The target is a HicB-like antitoxin of toxin-antitoxin system domain-containing protein.

Target sequence: MLYPIILEQVSDGYVVAVPDIDGCYSAGDTLQEAYNNVKQAIESHLELVVKDGGEIPQPTSIENHRNDPDLAEHHVFFGIVDVDLSHLMGKTEKINVTLPSHLIKRIDAYVSQHVEYKSRSGFLAKVAADRIFSV

Starting minibinder sequence: NNNSAAGFHLVYLPPKSLKELEEQHEAMRETVKNSNLSESMKKRLLRILEKNYRRLSPEFRAQ

A model of the two together, with the target as the first chain:
């Protein structure tokens, strides 16, 4: 998921807010440090939300935040943080499932042509997560 | 004075009530004030926290 971030330069560093996630902030002495700190903050926030059983905050377009007149008064940088939700869902468990045989053949053929899905189970996990956390 | 922003971040779950919002707002302000951040970073973060509090609090008072 791609979360926009707003980095505001101050005299000796940067402060960071995440417009789509209330309660998520960071700072850094350099731009790179500020970016790394906010990435950790977003990941920690989403881990807490998953553990609490809450809804994952949906990122909005950076274009919705670019024209904020309050930001025009400050030296701001816009960034994007990519978060892989599958790493936040906990440890893997082996389960037995029953699927139609023709669907299994189609899944295996698709996975063999799409290296990003390492396996049948990898495909199923990705598709399920995308369906559950996208509206 | 050895100011440092190393590893600094604030992380809070969305508040479920005005009381939680106010408690989190005060806790975040205290964390910033007591941090090793520079005074310029502290000042700007406290301003951002205040702005977000003012945006969120009417939504809870409308209930």
């Amino acid at each position: 998921m791609l979360y926009p971030i707003i980095l505001e330069q101050v005299s000796d560093g940067y402060v960071v807010a995440v417009p789509d996630i209330d309660g998520c902030y960071s700072a850094g002495d350099t731009l790179q440090e500020a970016y790394n700190n906010v990435k950790q903050a977003i990941e920690s926030h989403l881990e807490l939300v998953v553990k609490d059983g809450g809804e994952i905050p949906q990122p909005t377009s950076i274009e919705n935040h670019r024209n904020d007149p309050d930001l025009a008064e400050h030296h701001v940088f816009f960034g994007i943080v990519d978060v892989d939700l599958s790493h936040l869902m906990g440890k893997t468990e082996k389960i037995n499932v029953t699927l139609p045989s023709h669907l299994i053949k189609r899944i295996d053929a698709y996975v063999s042509q799409h290296v990003e899905y390492k396996s049948r189970s990898g495909f199923l996990a990705k598709v399920a997560a995308d369906r559950i956390f996208s509206v | 004075n050895n100011n440092s922003a190393a590893g600094f971040h604030l992380v809070y779950l969305p508040p479920k009530s005005l009381k939680e919002l106010e408690e989190q707002h005060e806790a975040m302000r205290e964390t910033v004030k007591n941090s090793n951040l520079s005074e310029s970073m502290k000042k700007r973060l406290l301003r951002i926290l205040e702005k977000n509090y003012r945006r969120l609090s009417p939504e809870f008072r409308a209930q």

All structures and binding outcomes described here were predicted by computation rather than measured.

The first variant changed R to K at binder position 44, and was predicted to bind about as tightly as the parent, the best design so far. From the binder's second helix, K44 kept the salt bridge to target E8, the hydrogen bond to H74 and the packing against V10 and V15, losing only the packing on H74. One long, positive side chain apparently stood in for another, and the starting design remained the parent.

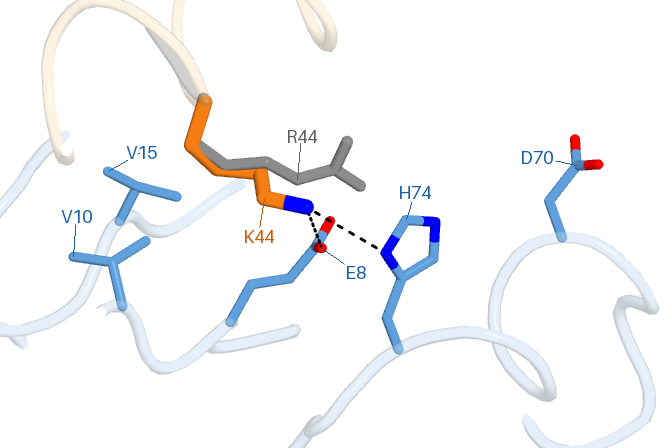
R to K at position 44 is shown near target E8, V10, V15 and H74, with the old side chain gray, the new one orange and target residues blue. These views use one predicted model apiece and draw its polar contacts as dashes; a bond that most other predictions lack is treated as absent in the text.

Changing M to W at position 28 and K to R at position 51 made the binder far less sticky in the prediction. W28, in the first helix, touched target G23 as well as Y25. R51, in the second, kept a salt bridge to target D70 but lost the one to D68. Either the bulky ring or the lost charge pair could have been responsible, and neither mutation was kept.

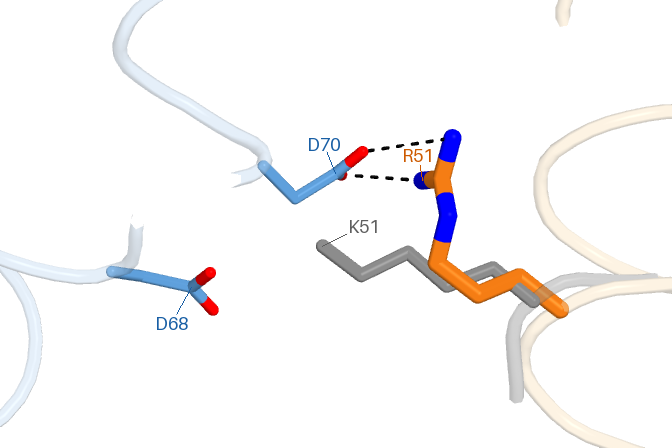
K to R at position 51 is shown with target D68 and D70.

The variant with F to M at position 8 and Y to F at position 12 looked like a step backward in predicted binding. F12 preserved the strand's backbone hydrogen bonds to target G23 and H45. In the preceding loop, M8 traded packing on target S26 and A27 for a backbone hydrogen bond to A27, while binder A5 lost its hold on target A27, G28 and D29. That disturbance may explain why the pair fell short.

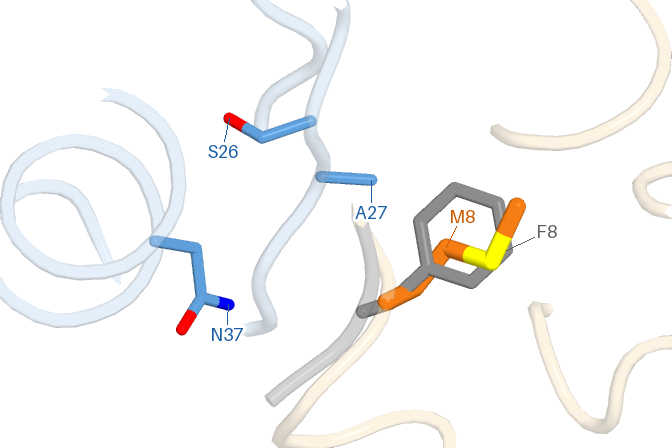
F to M at position 8 is shown with target S26, A27 and N37.

With L to V at position 10 and L to F at position 13, the binder was predicted to be looser than the parent. The shorter V10 still paired its backbone with target Y25 but no longer packed against it. F13, just past the strand, touched target L48 and D52 but lost V49. Both leucines may have fitted their surfaces better, and both stayed.

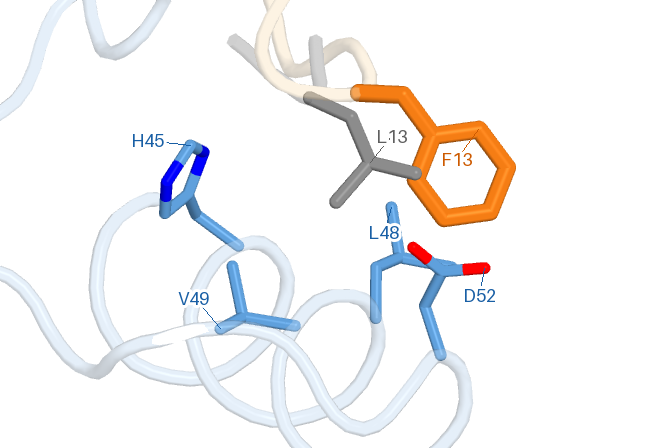
L to F at position 13 is shown with target H45, L48, V49 and D52.

Mutating A to V at position 6 and P to K at position 14 left the modelled binder about as sticky as before. Both loop positions lay at the fringe: residue 6 only grazed target E33 and N37 in either form, and K14 lost the proline's faint contact with target H45. There was probably little to gain or lose here, and the parent stood.

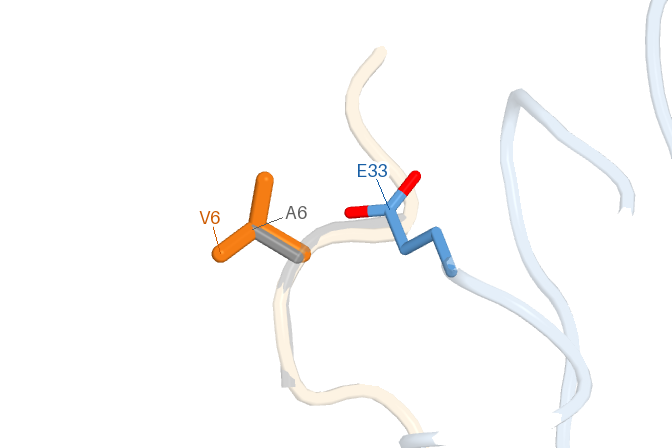
A to V at position 6 is shown beside target E33.

The variant with H to Q at position 9 looked like an improvement in predicted binding. In the loop leading into the strand, H9 had rested on target S26 and A41, whereas Q9 touched only A41. The contacts did not explain the gain, although a flexible, neutral amide might fit there more easily than a ring. This variant became the parent.

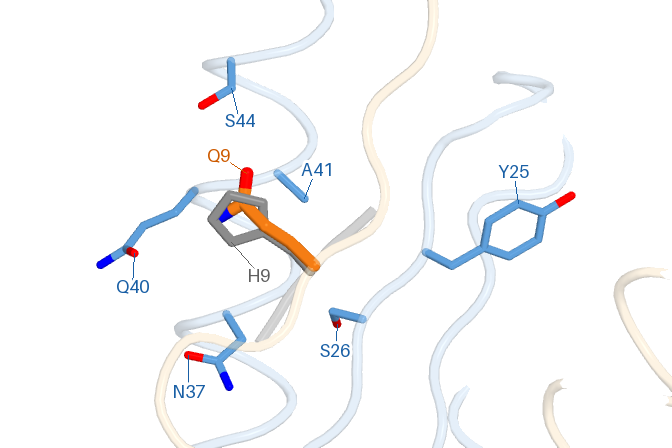
H to Q at position 9 is shown among target S26, N37, Q40, A41 and S44.

Changing R to V at position 44 and N to R at position 52 gave a binder predicted to be tighter than the parent. V44 packed on target E8 and V15, while binder R47 took over the salt bridge to E8 and the hydrogen bond to H74. R52, also in the second helix, replaced a hydrogen bond to target Y25 with packing on it and added a salt bridge to D22. Gaining one charge pair while preserving another plausibly outweighed the hydrogen bonds lost by binder S40. Both mutations were carried forward.

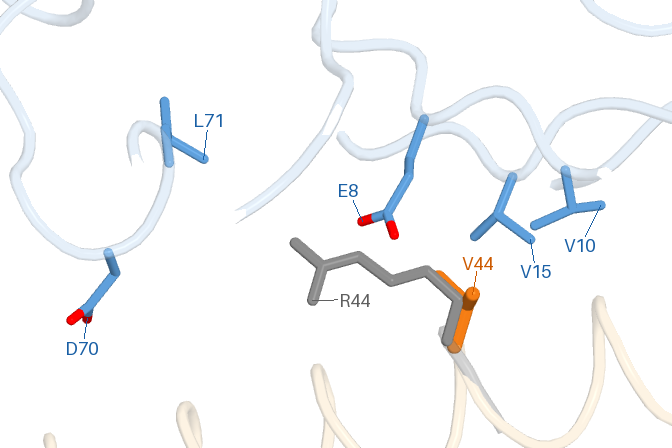
R to V at position 44 is shown with target E8, V10, V15, D70 and L71.

Mutating Q to D at position 9 and R to L at position 52 made the binder less sticky in the model. D9 still touched target A41, but L52 lost the packing on Y25 and lay against D22 with no charge to complement it. The missing salt bridge was a plausible cause, though the new acid could also have contributed. The pair was discarded.

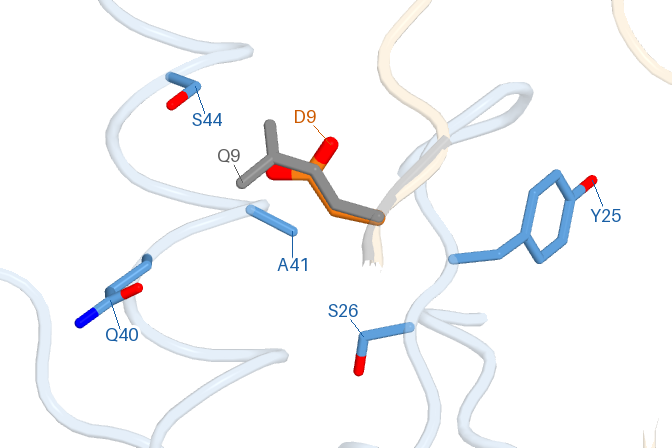
Q to D at position 9 is shown with target S26, Q40, A41 and S44.

The variant with F to D at position 8 looked like a large step backward in predicted binding. D8 formed hydrogen bonds with target A27 and N37, but gave up packing on S26 and brought a negative charge close to E33. Binder A5 again lost its contacts with target A27, G28 and D29. The new bonds evidently could not offset the repulsion and the disturbed loop, so F8 stayed.

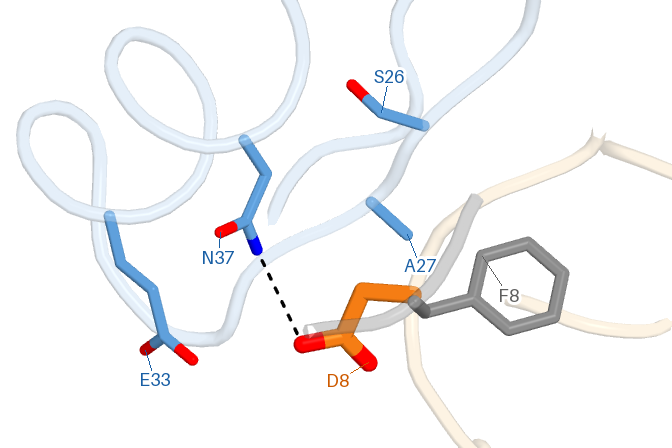
F to D at position 8 is shown with target S26, A27, E33 and N37.

With R to Q at position 52, the binder was predicted to be looser than the parent. Q52 formed hydrogen bonds to target Y25 and the backbone of G23, in place of the salt bridge to D22 and the packing on Y25. This single mutation supported the value of R52, which was retained, and suggested that neutral hydrogen bonds were a poor substitute for its charge and reach.

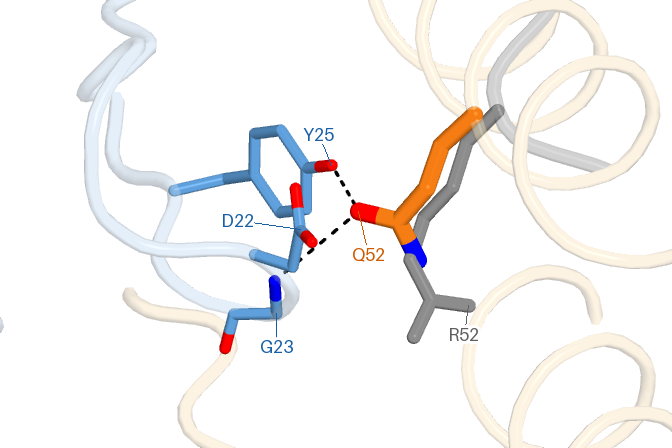
R to Q at position 52 is shown with target D22, G23 and Y25.

Changing A to K at position 5 and L to F at position 10 left the modelled binder far less sticky. K5 gained a salt bridge to target D29 but lost the backbone hydrogen bond to it and the close packing on A27 and G28. F10 kept its contacts with target Y25, while neighboring binder V11 lost target A41. Either larger side chain may have unseated this segment, and neither was kept.

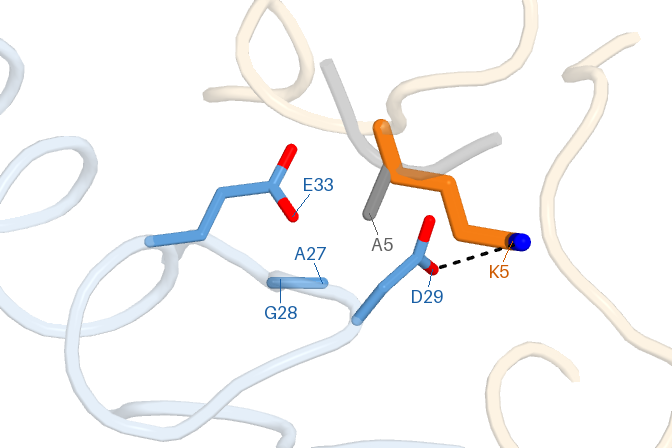
A to K at position 5 is shown with target A27, G28, D29 and E33.

The variant with V to A at position 44 looked like a wash in predicted binding. A44 still touched target V15 but no longer reached E8, and binder S40 regained hydrogen bonds to target S11 and D12. With binder R47 available to pair with E8, position 44 seemed to need little bulk. The parent kept V44.

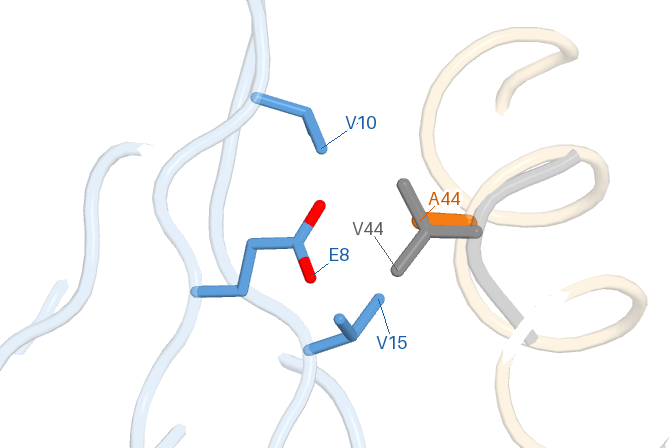
V to A at position 44 is shown with target E8, V10 and V15.

With K to R at position 16, predicted binding was on par with the parent, which stayed in place. K16 had formed a salt bridge from its loop to target D52, whereas R16 made no lasting contact. That bridge probably contributed little, as is common for charge pairs exposed to water.

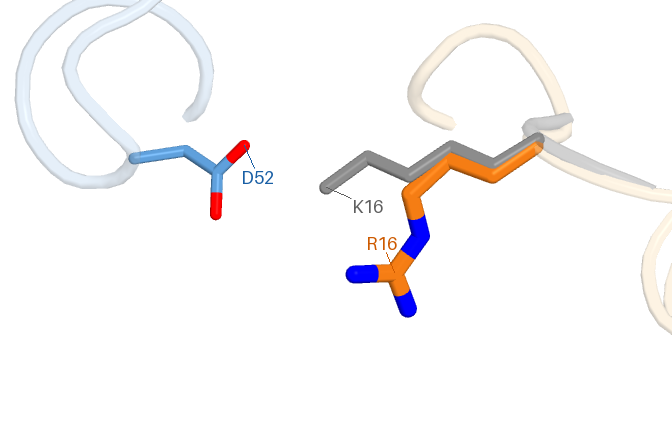
K to R at position 16 is shown with target D52.

Mutating G to N at position 7 and K to H at position 16 made the binder neither more nor less sticky in the prediction. Like the glycine, N7 only brushed the target, at N37 and now also Q40. H16 lost the salt bridge to target D52, again suggesting that it was dispensable. The parent was unchanged.

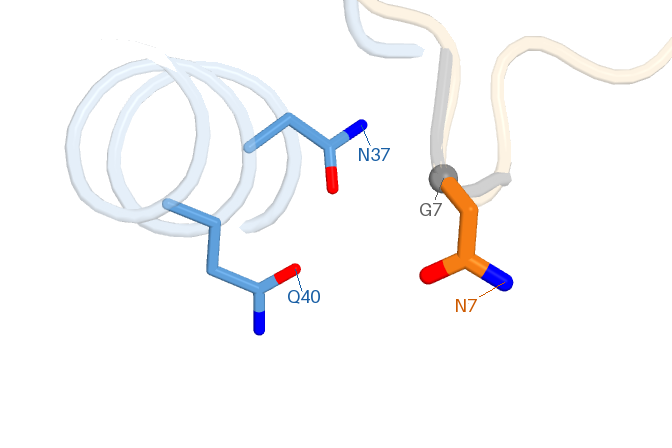
G to N at position 7 is shown with target N37 and Q40.

The variant with F to N at position 8 and Q to T at position 9 looked like a major setback in predicted binding. N8 left target S26 and formed hydrogen bonds to A27 and E33, while T9 packed on target N37 and A41. As with M8 and D8, binder A5 lost target A27, G28 and D29. This suggested that F8 helped position the loop, although T9 may have shared the blame. Both mutations were dropped.

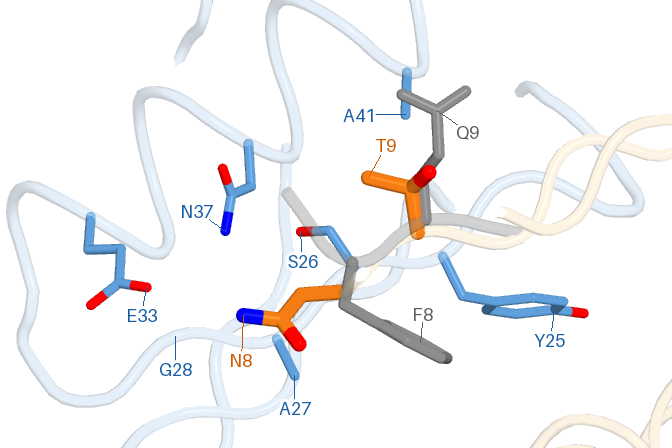
F to N at position 8 and Q to T at position 9 are shown with target S26, A27, E33, N37 and A41.

With S to N at position 4 and V to F at position 11, the binder was predicted to be far looser than the parent. N4 added a backbone hydrogen bond to target D29, which the serine had scarcely touched. V11 had nestled against A41, S44 and H45 of the target helix, and F11 lost A41. The ring was perhaps too large for that spot, though the two mutations were not separated. Neither was adopted.

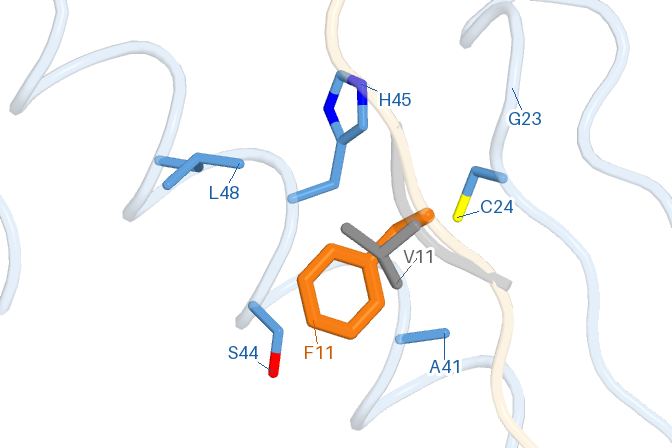
V to F at position 11 is shown with target G23, C24, A41, S44, H45 and L48.

The best design overall carried H to Q at position 9, R to V at position 44 and N to R at position 52. It was predicted to bind far better than the start, with a confidently modelled interface.

Final sequence: NNNSAAGFQLVYLPPKSLKELEEQHEAMRETVKNSNLSESMKKVLLRILEKRYRRLSPEFRAQ

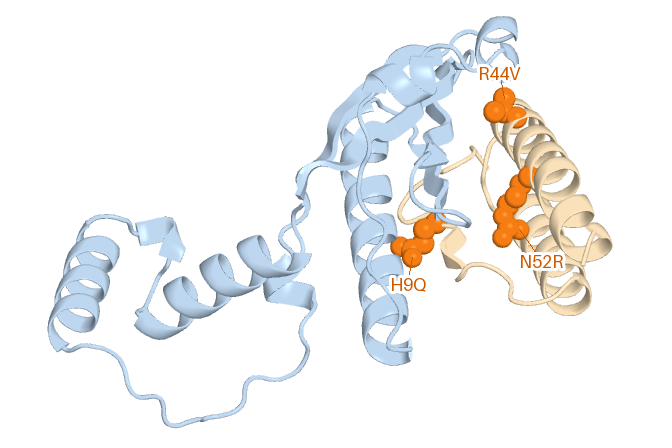
The final complex is shown with the target pale blue, the binder pale orange and the side chains that differ from the start as orange spheres.

For this target, the predictions favored a short binder strand, with L10 and Y12 pairing through their backbones with target Y25 and G23. They favored a compact V11 against the target helix and L13 on target L48 and V49. In the preceding loop, they preferred a small A5 against target A27 and G28, an aromatic F8 on target S26, and Q over H at position 9.

In the binder's second helix, the favored design set hydrophobic M41 and L45 on target V15 and I48 and L49 on target Y25, with R47 pairing with target E8 and both R52 and R55 with target D22. Of these, only R52 was tested directly. Positions 6, 7, 14, 16 and 44 tolerated the changes tried. The predictions argued against replacing F8, especially with an acid near target E33, and against removing the charge at position 52. Variants with larger residues at positions 5, 10, 11, 13 or 28 also fared worse, though each carried another mutation.